Target: flagellar protein FliT from Pseudoalteromonas, MLAKQLSDLEEQLKKLKLLLKENDLDGCTKAYGQLDKDVRYVFDGKQDLSESDLEACQRFYDNFTQVTSAIIEQKKSLAKDIGAHLSTQKKLNVYKSIK

Binder, starting design: DDDDDEDKPKRKRRVKILIMLILIQLGQARVLLKLDDVDDDELEEAIDEVEEDIDILADVLDDEDDDDIVEEIEKIMEEMRGVLDGLRKRKRGQ

Co-folded model of the target and the binder:
Amino acid sequence: MLAKQLSDLEEQLKKLKLLLKENDLDGCTKAYGQLDKDVRYVFDGKQDLSESDLEACQRFYDNFTQVTSAIIEQKKSLAKDIGAHLSTQKKLNVYKSIK
Amino acid sequence: DDDDDEDKPKRKRRVKILIMLILIQLGQARVLLKLDDVDDDELEEAIDEVEEDIDILADVLDDEDDDDIVEEIEKIMEEMRGVLDGLRKRKRGQ
């Protein structure tokens, strides 16, 4: 039942949001492992959605967008730090703050 | 080179966090593909983000020498290409 599955997914997403706000990225990695698996299960195989199912999916998508919007700068900063060769002092301080 | 050994565990952790952040975005794209009224701008933005994330991981892969991390990145990039293909097909159908 999609409504039950979406409710469970929204609960997992809320937990992920809290861990992100706490900057507990190790906790986020663990929490997202389960969420990722469940999102794939729910959304990769199903093609037939009722109108109420689509409304629930839209709500879940909107909530998900709040999470992705909150991480976009952190992702870009982290990608730059990983891909860029760090100069001595300035970049090390940025690098430590991401931890 | 001199103090690089201290940076290797932090790089590995940062790469795994980057992968998690990218997978969060990929999960969002999977949900987008199931929605009915997706505006062309939103679909294009999702395509651009997945393309950017593939490029980010390709850059990481070029400099990465840890076999476990390389293997994980290659698997994720294949999954991302699958989602990207779905997004592109959806955009062509609109």
């Amino acid at each position: 039942m999609l409504a039950k599955q979406l409710s469970d997914l929204e609960e997992q997403l809320k937990k992920l949001k809290l861990l992100l706000k706490e900057n507990d990225l190790d906790g986020c990695t663990k929490a997202y492992g389960q969420l990722d698996k469940d999102v794939r299960y729910v959304f990769d195989g199903k093609q037939d959605l009722s109108e109420s199912d689509l409304e629930a999916c839209q709500r879940f998508y909107d909530n998900f967008t709040q999470v992705t919007s909150a991480i976009i700068e952190q992702k870009k900063s982290l990608a730059k730090d990983i891909g860029a060769h760090l100069s001595t002092q300035k970049k090390l301080n940025v690098y430590k703050s991401i931890k | 080179d001199d103090d690089d050994d201290e940076d290797k565990p932090k790089r590995k952790r940062r790469v795994k966090i980057l992968i998690m952040l990218i997978l969060i975005q990929l999960g969002q794209a999977r949900v987008l593909l199931k929605l009915d009224d997706v505006d062309d701008d939103e679909l294009e933005e999702a395509i651009d983000e997945v393309e950017e994330d593939i490029d980010i991981l390709a850059d990481v892969l070029d400099d990465e020498d840890d076999d476990d991390i390389v293997e994980e990145i290659e698997k994720i990039m294949e999954e991302m290409r699958g989602v990207l293909d779905g997004l592109r097909k959806r955009k062509r159908g609109q």

Every structure and every outcome below is computed by a structure prediction model; no assay has measured any of this binding.

## Design 1: I17M, Q28A, D65Q

What happens when a polar residue in the middle of the contact surface becomes small and greasy? In the starting design, Q28 on helix 1 packs against target Y61, F64 and T68 and hydrogen-bonds to T65 and T68. The mutation Q28A gives that up. I17M, also on helix 1, changes a residue resting on target L25 and L78, and D65Q changes a loop residue with no steady contact.

Result: it scores above the start and becomes the working design. A28 touches only F64, while M17 keeps both of its partners. Elsewhere, K34 of the binder gains a salt bridge with target D44. Perhaps a small nonpolar side chain suits F64 better than a buried polar one, though the three mutations are not separated.

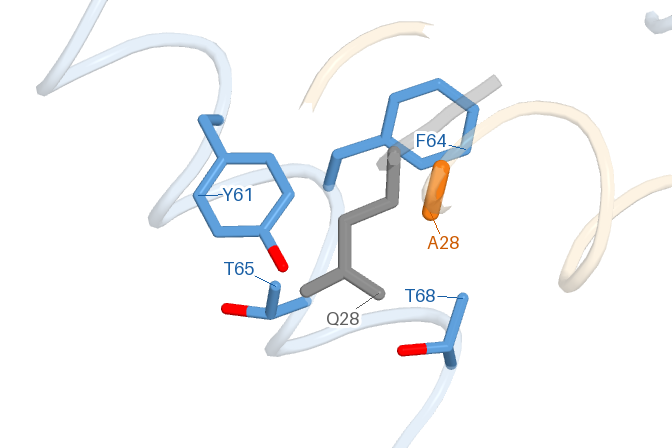
Q28A in close-up, with the old side chain gray, the new one orange, and target residues Y61, F64, T65 and T68 blue. Dashes in these pictures mark polar contacts in a single prediction; the text goes by what most predictions agree on, which may be fewer bonds.

## Design 2: V15A, L32V, D37K

How much side chain can helix 1 lose? V15 packs on target I82, and L32 packs on target Y61. D37, in the loop after the helix, only grazes target Q58. V15A and L32V both trim; D37K reverses a charge.

Result: this one scores below the working design, which stays as it is. A15 has almost no hold on I82, V32 still reaches Y61, and K37 does no more than D37 did. The likeliest reading is that alanine is too small to cover I82, but L32V may share the blame.

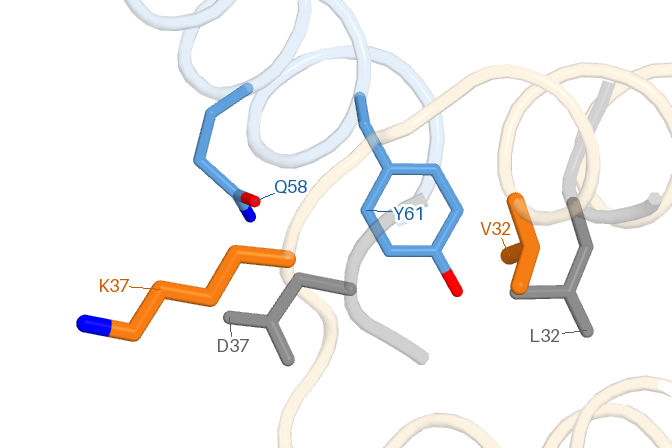
L32V and D37K beside target residues Q58 and Y61.

## Design 3: L21I, V31L, A46Q

Can the greasy face of helix 1 be refined without changing its character? L21 packs on target I71, Q74 and K75, and V31 on target F43, Y61 and F64. L21I only moves a branch; V31L adds bulk. On helix 2, A46 has no steady contact, and A46Q gives it a polar side chain.

Result: the score rises above the working design, and this becomes the new one. I21 keeps all its partners, L31 adds F60, and Q46 hydrogen-bonds to Y61. A larger nonpolar side chain plausibly fits the aromatic cluster better, though Q46 could equally be the source of the gain.

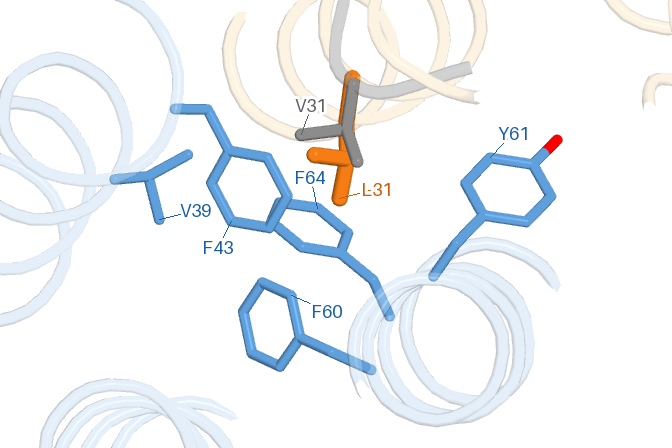
V31L among target residues V39, F43, F60, Y61 and F64.

## Design 4: L23K, Q25E, V60I

Should the residue facing a target lysine carry a negative charge? Q25 on helix 1 packs on target T68 and K75 and hydrogen-bonds to K75; Q25E supplies the charge. L23, whose backbone hydrogen-bonds to target Y32, becomes lysine. On helix 2, V60I enlarges a residue that grazes target I82 and A84.

Result: about level with the working design, which is kept. E25 forms a salt bridge with K75, I60 packs properly on I82 and A84, and the backbone bond at position 23 survives. Opposite charges suit each other here, yet the prediction shows no net gain.

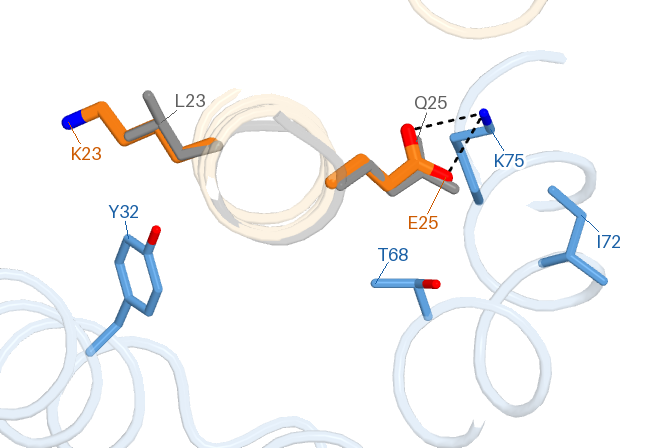
Q25E and L23K near target residues Y32, T68, I72 and K75.

## Design 5: R13H, Q25E, E42D

Does the same charge do more in different company? Q25E returns, again replacing the hydrogen bond to target K75. R13H changes a helix 1 residue that grazes target L25. E42D shortens a helix 2 acid that packs on target Y61 and hydrogen-bonds to it.

Result: no real change in score, so the working design stands. E25 again pairs with K75, and H13 hydrogen-bonds to the backbone of N23. D42 still packs on Y61 but loses the hydrogen bond, perhaps because its side chain is shorter. Gains and losses may simply offset.

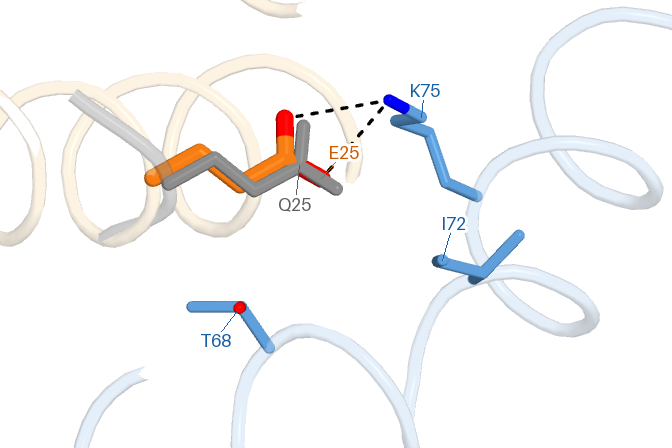
Q25E beside target residues T68, I72 and K75.

## Design 6: R14K, E42D, E64L

Is arginine special at position 14, or will any positive charge do? R14 on helix 1 packs on target L78, D81 and I82 and forms a salt bridge with D81. R14K keeps the charge. E42D again shortens the acid at target Y61, and E64L puts a greasy residue in a loop without steady contact.

Result: roughly the same score, and the working design remains. K14 reproduces every contact of R14, as its matching charge would suggest. D42 keeps only its packing on Y61 and now sits near target D62, a like charge. L64 finds no partner.

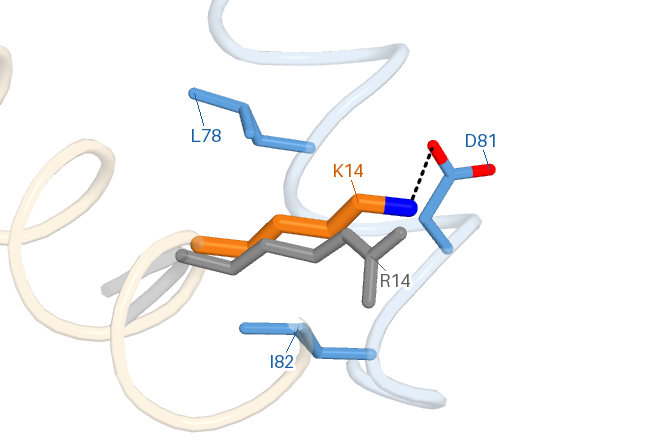
R14K with target residues L78, D81 and I82.

## Design 7: G27L, L32R, E42N

Is there room for a large residue where helix 1 has a glycine? G27 barely meets target Y32 and F64, and G27L fills the space. L32R puts a charge where leucine packs on target Y61. E42N removes the charge from the acid that bonds to Y61.

Result: it scores below the working design, so nothing is carried forward. L27 gains packing on Y32, L35, D36, V39 and F64 of the target, and R32 even hydrogen-bonds to Y61. N42, however, has no steady contact. Added contacts evidently do not guarantee a better score; losing the acid at Y61 may be part of the cost.

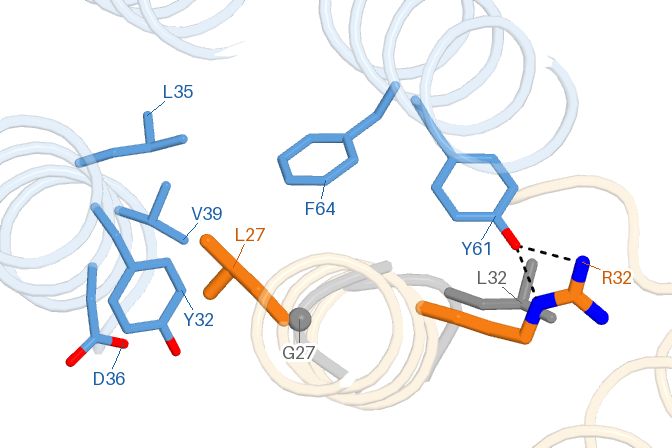
G27L and L32R among target residues Y32, L35, D36, V39, Y61 and F64.

## Design 8: D4E, R11N, Q25E

Can the start of helix 1 do without its arginine? R11 hydrogen-bonds to the backbone of target I82, and R11N replaces it with a shorter, neutral residue. D4E alters a residue with no steady contact. Q25E appears once more opposite target K75.

Result: about even with the working design, which does not change. N11 packs on I82 and H85 and hydrogen-bonds to H85, while E25 makes its salt bridge with K75. One polar contact seems able to stand in for another at position 11.

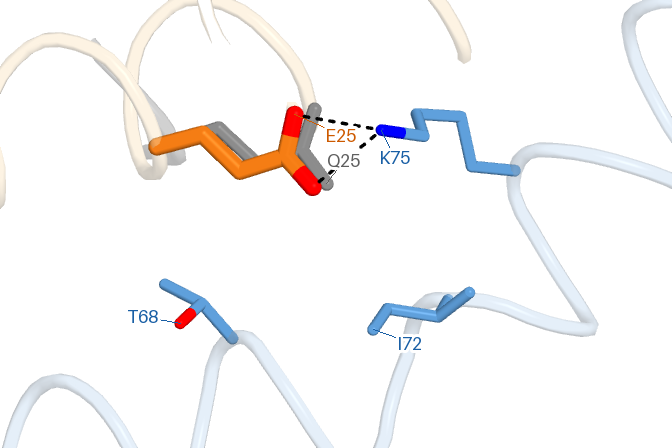
Q25E facing target residues T68, I72 and K75.

## Design 9: Q25K, D53T, E79Y

What if position 25 takes a positive charge instead? Q25 hydrogen-bonds to target K75. On helix 2, D53 forms a salt bridge with that same lysine, and on helix 3, E79 pairs with target R40. Q25K, D53T and E79Y change all three.

Result: far below the working design, which is kept. The predicted pose itself shifts: K25 turns to Y61 and F64, T53 touches nothing steadily, and Y79 packs on I72. Lysine facing lysine should repel, and two acids are gone as well; the shares cannot be told apart.

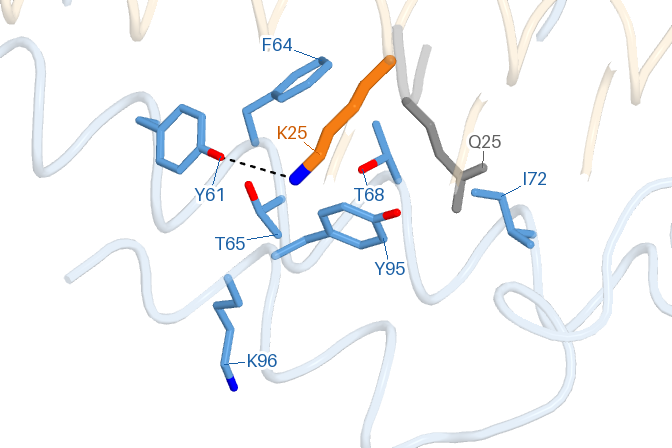
Q25K with target residues Y61, F64, T65, T68, I72, Y95 and K96.

## Design 10: I21L, I24W, E52I

Would a big aromatic fill the groove better? I24 on helix 1 packs on target L16, L20, Y32 and F64, and I24W is much bulkier. I21L swaps one branched residue for another against target I71, Q74 and K75. E52I removes a helix 2 acid that forms a salt bridge with K75 and packs on T88.

Result: the score falls far below, and the working design holds. W24 keeps its partners and adds V67 and I71, and L21 keeps all of its own, but I52 has no steady contact. Tryptophan may be too large here, since neighboring residues M17 and L31 each lose a contact.

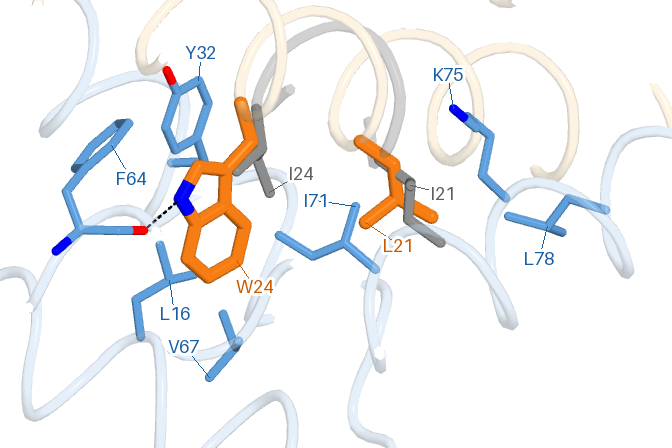
I24W and I21L among target residues L16, Y32, F64, V67, I71, K75 and L78.

## Design 11: V15G, Q25F, E42D

Can position 25 be aromatic, and position 15 have no side chain at all? V15 packs on target I82, and V15G removes that. Q25F replaces the partner of target K75 with a flat, greasy ring. E42D is the shorter acid at target Y61 again.

Result: far below the working design, which stays. The model settles on no reliable placement, so there are no new contacts to read. Glycine tends to loosen helices and phenylalanine cannot hydrogen-bond through its side chain; either could contribute.

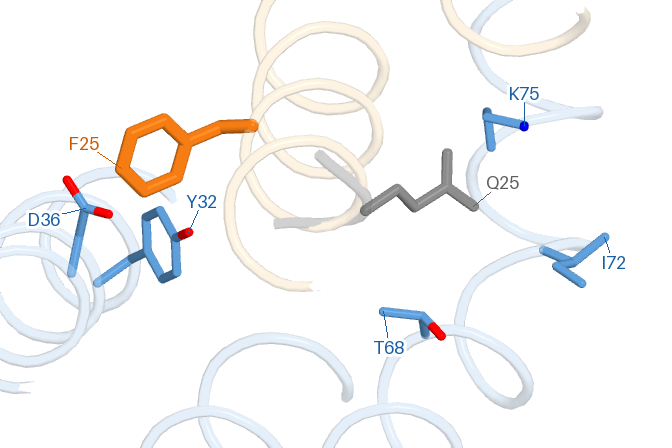
Q25F laid onto the earlier design's pose, near target residues Y32, D36, T68, I72 and K75.

## Design 12: L31V, E42L, E52H

Does position 31 need its full leucine? L31 packs on target F43, F60, Y61 and F64, and L31V trims it. On helix 2, E42L puts grease in place of the acid at target Y61, and E52H replaces the acid that pairs with target K75.

Result: below the working design, so no mutation is kept. V31 still touches all four aromatics, whereas L42 merely grazes Q58 and Y61, and H52 hardly meets K75. The contacts point to the lost acids more than to valine, without proving it.

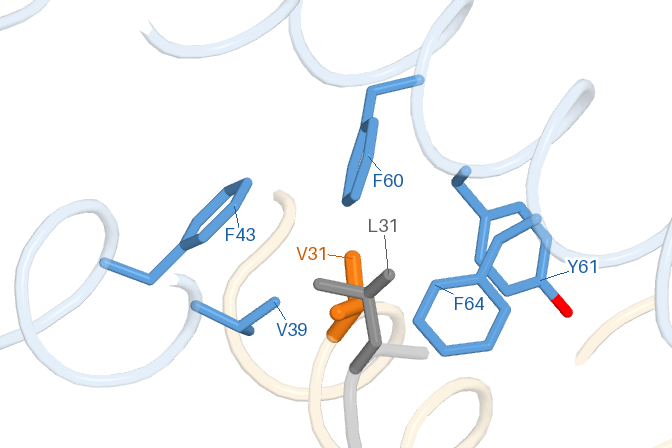
L31V with target residues V39, F43, F60, Y61 and F64.

## Design 13: L32F, E52S, D55H

Aromatic against aromatic: does phenylalanine suit position 32? L32 packs on target Y61, and L32F adds a ring. E52S takes away the acid paired with target K75, and D55H changes a helix 2 residue that grazes target S87.

Result: it lands below, and the working design continues. F32 still packs on Y61, but S52 and H55 have no steady contact. An uncharged serine cannot replace the salt bridge to K75, which is a plausible part of the loss.

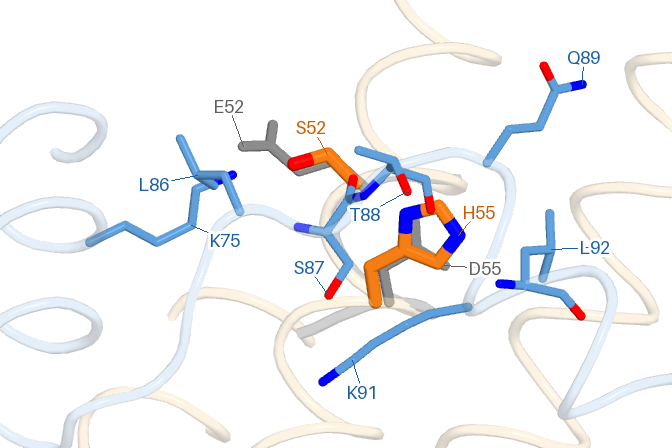
E52S and D55H near target residues K75, L86, S87, T88, Q89, K91 and L92.

## Design 14: R14L, I24V, E52R

Can three contact positions change at once? R14 has its salt bridge with target D81, I24 packs on target L16, L20, Y32 and F64, and E52 pairs with target K75. R14L drops a charge, I24V trims slightly, and E52R reverses a charge.

Result: about the same score, so the working design remains. L14 keeps L78 and I82, and V24 keeps all but F64. R52 makes no steady contact, yet the score holds. The contacts do not explain why losing two salt bridges costs so little here.

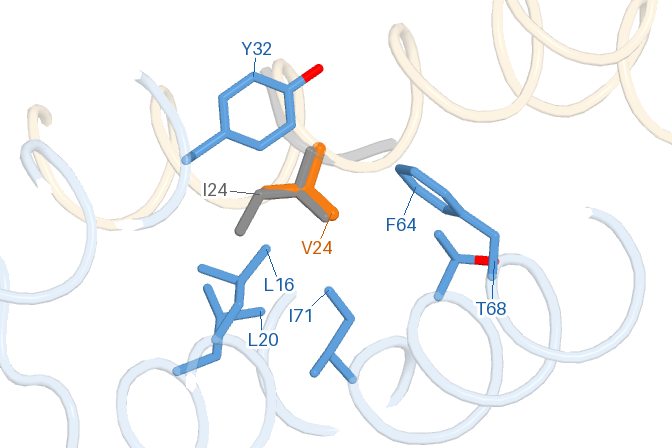
I24V among target residues L16, L20, Y32, F64, T68 and I71.

## Design 15: M17A, L18R, I56R

How does the greasy core take a charge? M17 packs on target L25 and L78, L18 on target K75, L78 and I82, and I56 on helix 2 on target K75 and L86. M17A shrinks one; L18R and I56R make the others positive.

Result: far below, with the working design unchanged. No trustworthy pose emerges, so the new contacts are unknown. Arginine is a poor match for a nonpolar surface, and both new charges would start out near the positive K75.

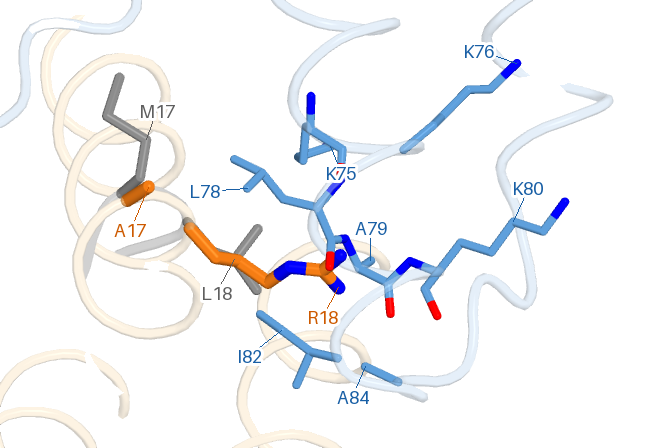
M17A and L18R laid onto the earlier design's pose, near target residues K75, K76, L78, A79, K80, I82 and A84.

## Design 16: I21A, L31I, D48Y

What does the bulk at position 21 contribute? I21 packs on target I71, Q74 and K75, and I21A removes most of it. L31I changes the shape of the residue among the target's aromatics, and D48Y alters a helix 2 residue without steady contact.

Result: the score drops far below the working design, which is retained. A21 loses Q74, I31 keeps its four aromatics and adds V39, and Y48 touches nothing steadily. Lost bulk at 21 is a reasonable suspect, but these contacts hardly account for so large a fall.

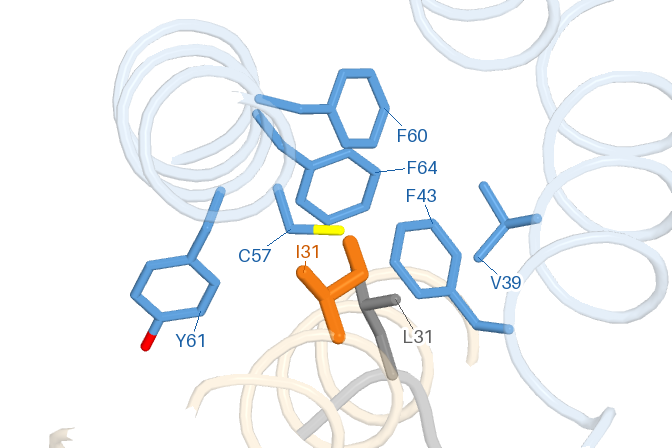
L31I with target residues V39, F43, C57, F60, Y61 and F64.

## Design 17: Q25E, E42D, V70I

Do two familiar mutations add up? Q25E exchanges a hydrogen bond to target K75 for a charge, and E42D shortens the acid at target Y61. V70I enlarges a helix 3 residue with no steady contact.

Result: level with the working design, near enough, so it is not adopted. E25 forms its salt bridge, D42 packs on Y61 without the hydrogen bond and sits near the like-charged D62, and I70 remains out of contact. A gain in one place may be balancing a loss in another.

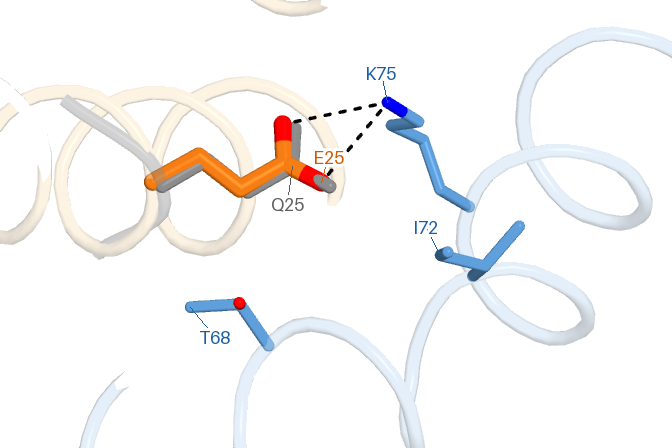
Q25E beside target residues T68, I72 and K75.

## The final design

The best of the series is the design from the third round, carrying I17M, L21I, Q28A, V31L, A46Q and D65Q. It scores far above the start, and the model is confident of its interface.

Final design: DDDDDEDKPKRKRRVKMLIMIILIQLGAARLLLKLDDVDDDELEEQIDEVEEDIDILADVLDDEQDDDIVEEIEKIMEEMRGVLDGLRKRKRGQ

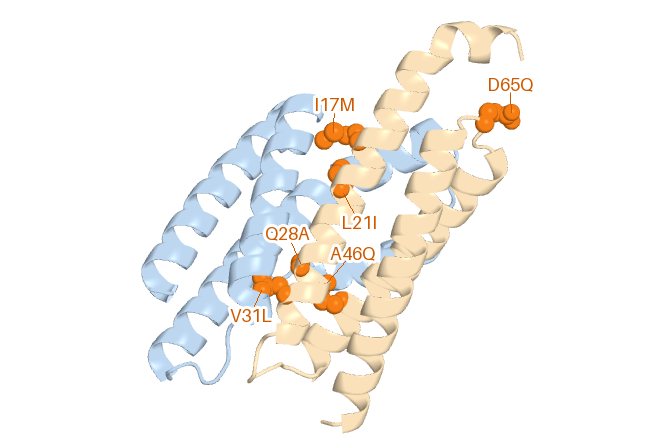
The whole predicted complex, with the target pale blue, the binder pale orange, and the side chains that differ from the start shown as orange spheres.

## What this target wants from a binder

The predictions favor a first helix with a continuous nonpolar face. Positions 15, 17, 18, 21, 24, 31 and 32 lie along the target's greasy and aromatic residues, and medium-sized aliphatic side chains, or methionine at 17, serve there. Valine at 24 appears tolerable; tryptophan there, alanine or glycine at 15, and alanine at 21 all occur in designs that score lower. So does every replacement of L32, even those that still touch Y61. At 28, small alanine is favored over glutamine, with the caveat that it arrives in company.

Around this face, charge matters. Opposite target K75, position 25 accepts glutamine or glutamate about equally, while lysine and phenylalanine appear only in designs that score far lower. Position 42 seems to want an acid near Y61: aspartate passes three times in level designs and once in a failing one, while asparagine and leucine appear only in lower ones. An acid at 52 can pair with K75, but the evidence is mixed, since arginine is tolerated once. Position 14 is forgiving.

What to avoid, then, is charge in the nonpolar face, positive charge facing K75, and trimming that leaves I82 uncovered. Contact counts alone are a poor guide: some designs gain contacts and still score lower. Because the mutations always come in threes, each of these lessons is a lead to test one change at a time.